The target was a Rieske domain-containing protein from Chloroflexota.

Target sequence: MPEAPEGYIKVGDMKRLRIKKCVSVSDGSQSIAVFYSDGQLYAFSNLCPHSGYALETGSIKDGLLTCAWHQARFDVADGTCPDGFTDDIDTYDVIRIDDEVWVNPEPR

Starting nanobody, numbered sequentially along the chain: QVQLVESGGGLVQPGGSLRLSCVASGFTFSPGLRVIFGWFRQAPGKEREGLSLIEYDDGGKTSYSDSVKGRFTISRDNAKNTVYLQMNSLKPEDTAVYYCVASFLYDDIVSAYWGQGTQVTVSS

The two are predicted to dock like this:
Amino acid sequence: MPEAPEGYIKVGDMKRLRIKKCVSVSDGSQSIAVFYSDGQLYAFSNLCPHSGYALETGSIKDGLLTCAWHQARFDVADGTCPDGFTDDIDTYDVIRIDDEVWVNPEPR
Amino acid sequence: QVQLVESGGGLVQPGGSLRLSCVASGFTFSPGLRVIFGWFRQAPGKEREGLSLIEYDDGGKTSYSDSVKGRFTISRDNAKNTVYLQMNSLKPEDTAVYYCVASFLYDDIVSAYWGQGTQVTVSS
């Protein structure tokens, strides 16, 4: 019987993520944005290091997460800012178990 | 629970004006809480576009995207928990659904809340 790995926190179910495209969760010390884009799940720090705004308001296209305000961009694979415009962001392991989505709050 | 309700959208001719309102409820201010309101829009087939933001504090810092700077003005009435977007010199390319968004930041934890949107159509 598959169960979430120890330490993971529940994000929600796949129905919610397909509808909302992004859901954020907190472990009490940080906010993590979980995106569903092009059939893939991604998880990042929700705090934009340039603006302080929620990155869950942004969008993913062509492998880049873009902050909606000043268009800071982050590589979805590793959270690096390729333009050097601002600091890199943390990424997180996210998994799907049946229809449930879980995220590891320890950064990669 | 935070709720945002937009109003003031509609049909307007090019060159016209509209004033959007966003009434916020379901939160209480506390020391260390930062609230930033903003307006976004999304036209059919396009990405969401951030237009303007305003900090809720007494300083009330604002910013504008280049696409609307000089034509749109964001403002607030904290007594009514209301944020406004005055839109002047409207163009057909301003046609979109306009959303109010609030970003709440406390102790490095940030969350965003979205309104349901109000339609603006600029057409002759």

All structures and binding outcomes here were predicted by computer, and none was measured.

## Trial 1: V110G + A112R

The binder's V110, in CDR3, made backbone hydrogen bonds to target S31 and N46 and packed against N46, L47 and A54, while A112 rested on target E56. V110G + A112R underperformed the starting design badly in silico and was dropped. No reliable pose emerged, perhaps because glycine removed hydrophobic packing or arginine needed too much room.

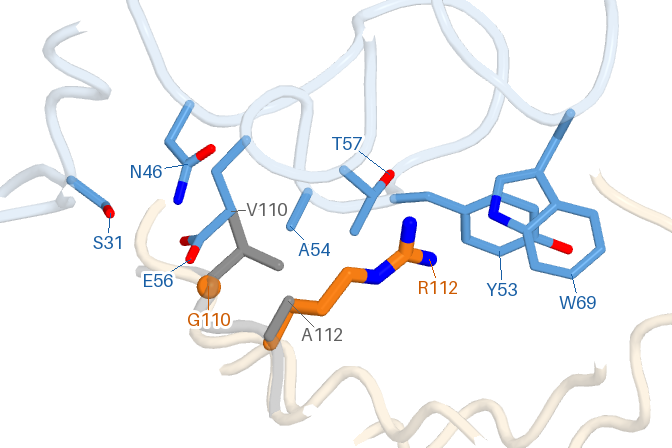
V110G + A112R overlaid on the parent's pose near target S31, N46, A54 and E56, with old side chains gray, new ones orange and target residues blue. In every panel, a dashed line is a polar contact in that particular model; the text goes by what most predictions agree on, which may be fewer bonds.

## Trial 2: Y106V + A112S

Y106V + A112S replaced a CDR3 tyrosine with no stable target contact and the alanine against target E56. The pair underperformed the parent sequence in silico. It could not be placed confidently, leaving no contacts to explain the loss.

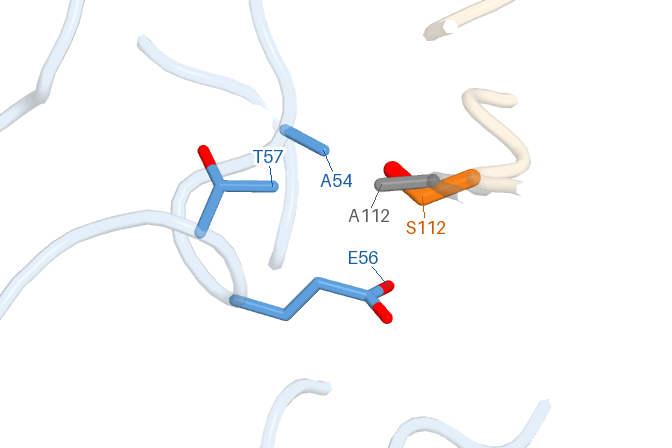
A112S beside target A54, E56 and T57.

## Trial 3: I36Y + L53M

I36 in CDR1 lay against target Y53, and the binder's L53 in CDR2 touched target Y53 and W69. In silico, I36Y + L53M underperformed the parent sequence. Its binding position was uncertain, though a bulky tyrosine may have crowded the target's aromatic rings.

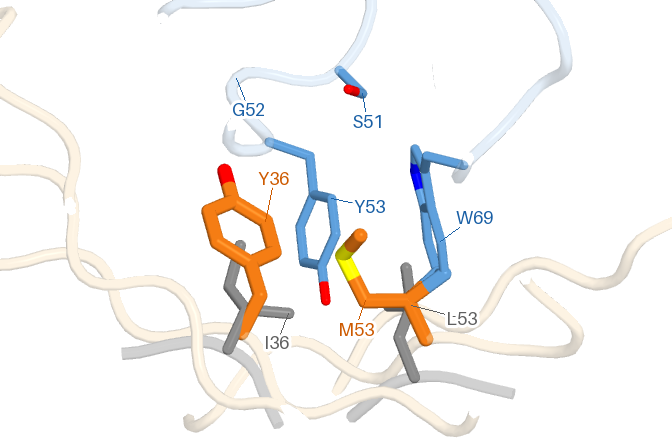
I36Y + L53M near target Y53 and W69.

## Trial 4: S103K + S111T

S103K + S111T changed two CDR3 serines, the first grazing target G52, Y53 and A54, the second target A54 and E56. The variant underperformed by a wide margin in silico and had no dependable pose. Lysine's length and charge were plausible causes, but it was not tested alone.

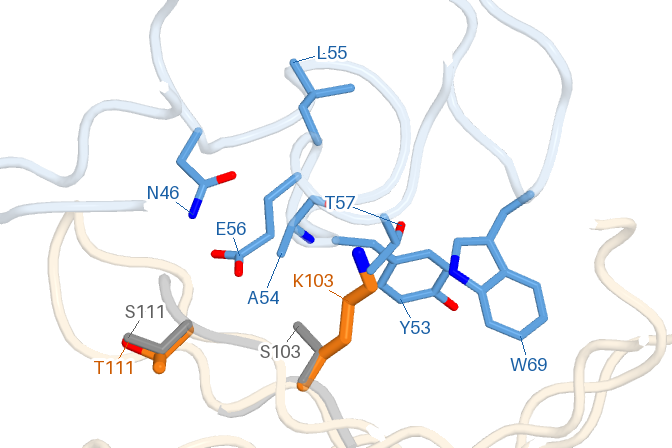
S103K + S111T overlaid on the parent's pose near target Y53, A54 and E56.

## Trial 5: D57N + D108P

D57N + D108P removed two aspartates: D57 in CDR2 had no lasting contact, and D108 in CDR3 brushed target L47. This pair outperformed the starting design in silico and became the parent sequence.

N57 still had no steady partner, and P108 lightly touched target S29 and L47. The binder's L105 gained packing against target G52, while I109 lost target G28. Proline may have stiffened the loop, or shedding negative charge may have suited this acidic target.

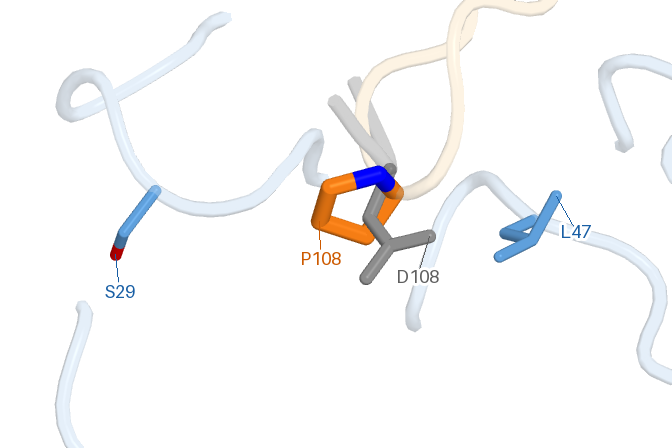
D108P beside target S29 and L47.

## Trial 6: R34N

R34N replaced a CDR1 arginine that hydrogen-bonded to the backbone of target S51. It performed about level with the parent sequence in silico and was not kept. Asparagine made no stable contact, suggesting that the bond contributed little here.

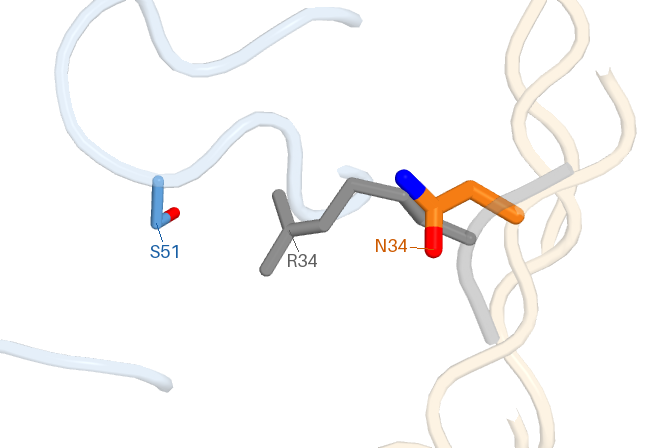
R34N near target S51.

## Trial 7: P108W + A112L

P108 skimmed target S29 and L47, while A112 met target E56 through packing and a backbone hydrogen bond. Enlarging both with P108W + A112L made the design underperform severely in silico. No convincing pose remained, so crowding was only a possible explanation.

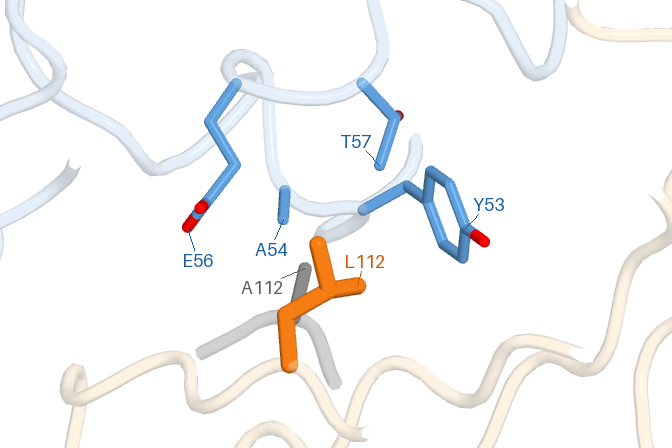
A112L among target Y53, A54, E56 and T57.

## Trial 8: P108L + V110Y

P108L + V110Y changed the same proline and the valine that sat against target N46, L47 and A54. In silico, the result greatly underperformed the parent sequence, with no trustworthy placement. Tyrosine may have been too large to let the binder's backbone bond to target S31 and N46.

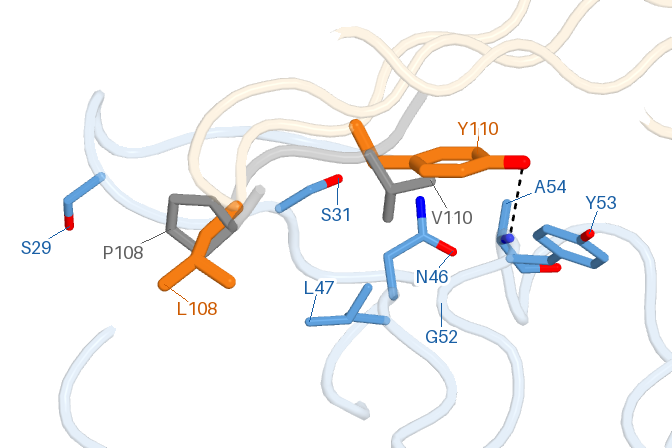
P108L + V110Y near target S29, S31, N46 and L47.

## Trial 9: V101I + D107P

V101I + D107P altered two light CDR3 contacts, V101 with target Y53 and T57, and D107 with target L47. The combination underperformed heavily in silico. I101 packed against target Y53, and P107 had no steady contact. These small shifts hardly explained the loss, though consecutive prolines could have strained the loop.

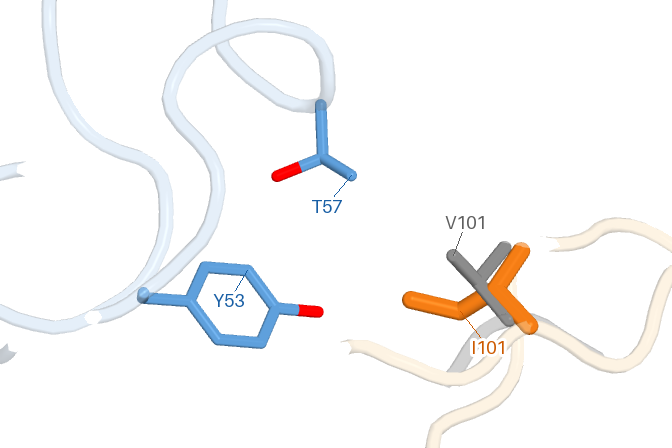
V101I beside target Y53 and T57.

## Trial 10: P108L + I109Y

P108L + I109Y replaced the proline near target S29 and L47 and the isoleucine lying on target S29 and Q30. It underperformed the parent sequence in silico.

L108 packed against target L47, Y109 against target S26 and Q30, and the framework's F40 against target T57. However, V110 lost its backbone hydrogen bond to target N46, suggesting that the new packing displaced the loop.

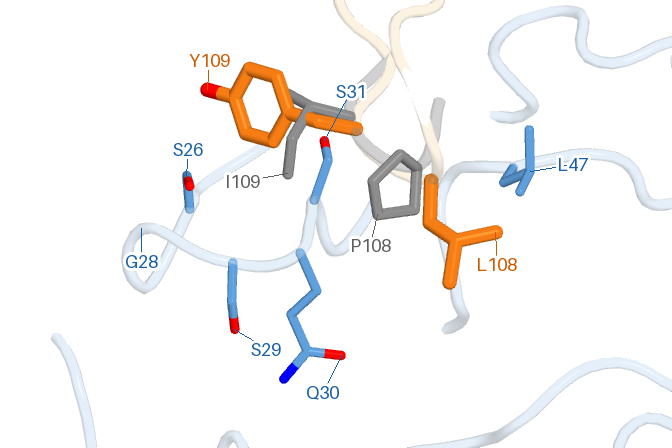
P108L + I109Y near target S26, S29, Q30 and L47.

## Trial 11: D107R + S111K

D107 only grazed target L47, as S111 did target A54 and E56. With D107R + S111K, the design outperformed the parent sequence in silico, and both mutations were carried forward.

R107 still just brushed target L47, but K111 hydrogen-bonded to target S24. P108 settled onto target S29, and I109 regained target G28. These contacts may have helped, as may added positive charge facing an acidic protein.

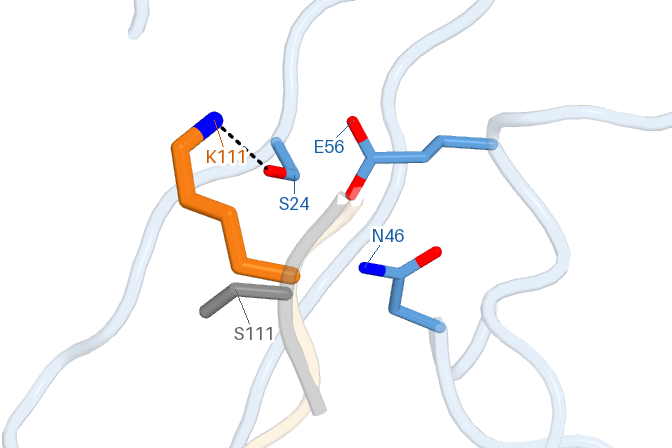
S111K with target S24, N46 and E56.

## Trial 12: V101T + A102R

V101T + A102R changed the valine lightly touching target Y53 and T57 and a neighboring alanine with no stable contact. The variant underperformed sharply in silico and lacked a reliable pose. Polar or bulky groups may have disturbed the base of CDR3.

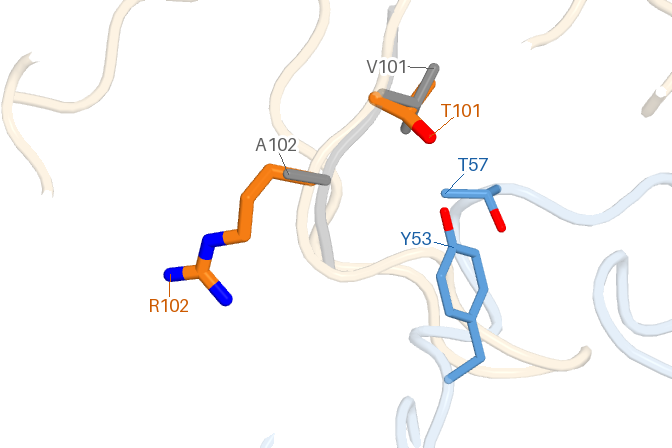
V101T + A102R overlaid on the parent's pose near target Y53 and T57.

## Trial 13: I36N

I36N put a polar amide where isoleucine had packed against target Y53 and W69. It underperformed by a large margin in silico. N36 retained only target Y53, and the binder's S63 also lost target W69. Burying an amide without hydrogen-bond partners was a likely cost.

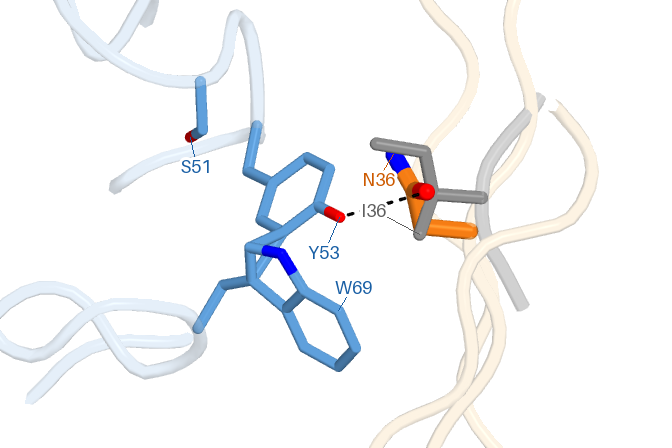
I36N near target S51, Y53 and W69.

## Trial 14: I36G

I36G removed that same side chain from beside target Y53 and W69. In silico it outperformed the parent sequence, and it was kept.

G36 hardly touched either ring, but R34 and V110 now packed against target Y53, and S103 against target W69. The binder's L53 lost target Y53, and S63 lost target W69. Glycine probably let the rings settle toward CDR3 without the burden of a buried amide or a bulky tyrosine.

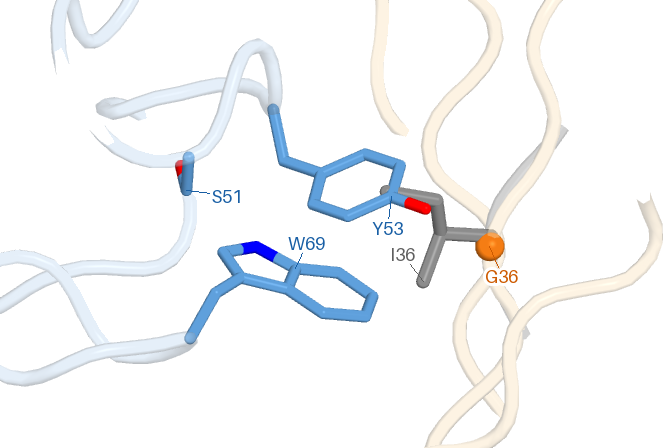
I36G near target S51, Y53 and W69.

## Trial 15: S103Y

S103Y enlarged a serine that packed against target Y53 and W69 and hydrogen-bonded to the backbone of A54. The mutant strongly underperformed in silico.

Y103 contacted target Y53, A54, T57 and W69, hydrogen-bonding to T57 and W69. Yet the bond to target A54 vanished, R34 lost target S51, and L105 lost target L47. The larger ring seemingly made its contacts by pushing other parts of the interface apart.

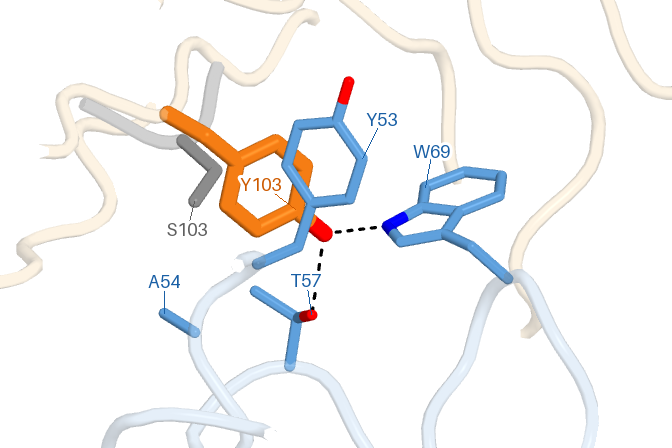
S103Y among target Y53, A54, T57 and W69.

## Trial 16: I109K

I109K introduced a charge where isoleucine covered target G28, S29 and Q30. In silico, it underperformed the parent sequence badly.

K109 hydrogen-bonded to the backbone of target G28 and kept S29, but lost Q30. Elsewhere, the binder's F40, Q42 and Y56 gained contacts with target T57, I19 and Y53, respectively, while R34 lost target S51 and Y53, and S103 lost target W69. Such scattered changes suggested a shift into a poorer orientation.

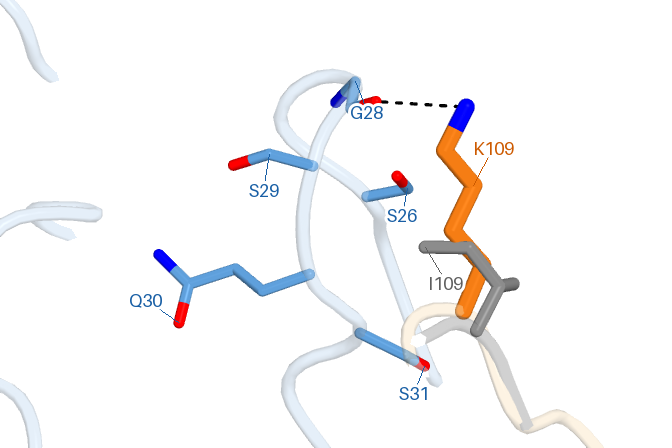
I109K beside target G28, S29 and Q30.

## Trial 17: R34A + V110W

R34 contacted target S51 and Y53, while V110 nestled among target N46, L47, Y53 and A54. R34A + V110W underperformed severely in silico.

A34 had no steady contact, and W110 kept only the backbone bond to target S31 and packing against L47. L105, P108 and I109 each lost packing, although the framework's F40 gained target T57 and W114 bonded to target E56. Tryptophan probably pried CDR3 away, though losing the arginine may have contributed.

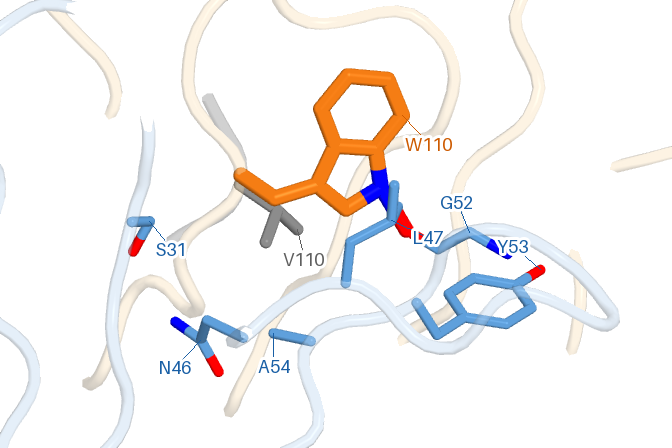
V110W near target S31, N46, L47, Y53 and A54.

## What this target wants

The best design came from trial 14 and carried I36G + D57N + D107R + D108P + S111K. It far outperformed the starting nanobody in silico, with a confidently predicted interface.

Final sequence: QVQLVESGGGLVQPGGSLRLSCVASGFTFSPGLRVGFGWFRQAPGKEREGLSLIEYNDGGKTSYSDSVKGRFTISRDNAKNTVYLQMNSLKPEDTAVYYCVASFLYRPIVKAYWGQGTQVTVSS

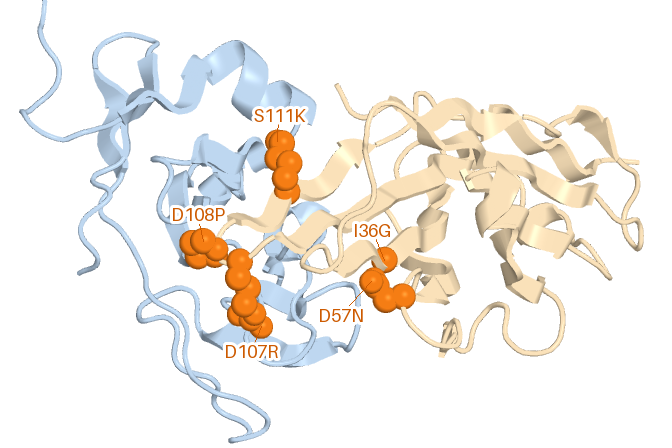
The final complex, with the target pale blue, the binder pale orange and side chains that differ from the start as orange spheres.

The predictions favor a closely fitted CDR3. That means compact, hydrophobic V110 with its backbone bonded to target S31 and N46, nonpolar I109 over target G28 to Q30, and L105 against target L47 and G52. Small A112 suits target E56, while the framework aromatics F40 and W114 cover target A68 and T57.

Around target Y53 and W69, they favor leaving room, with glycine at binder position 36 and serine at 103, flanked by the binder's R34 and L53. N57 with P108, and R107 with K111, were also favored, but were tested only as pairs.

The predictions argue against asparagine at binder position 36, tyrosine at 103 and lysine at 109. Every variant that changed V101, V110 or A112 also lost, though always alongside a second mutation. New contacts deserve caution when they cost CDR3 its hydrogen bonds to target N46 or A54.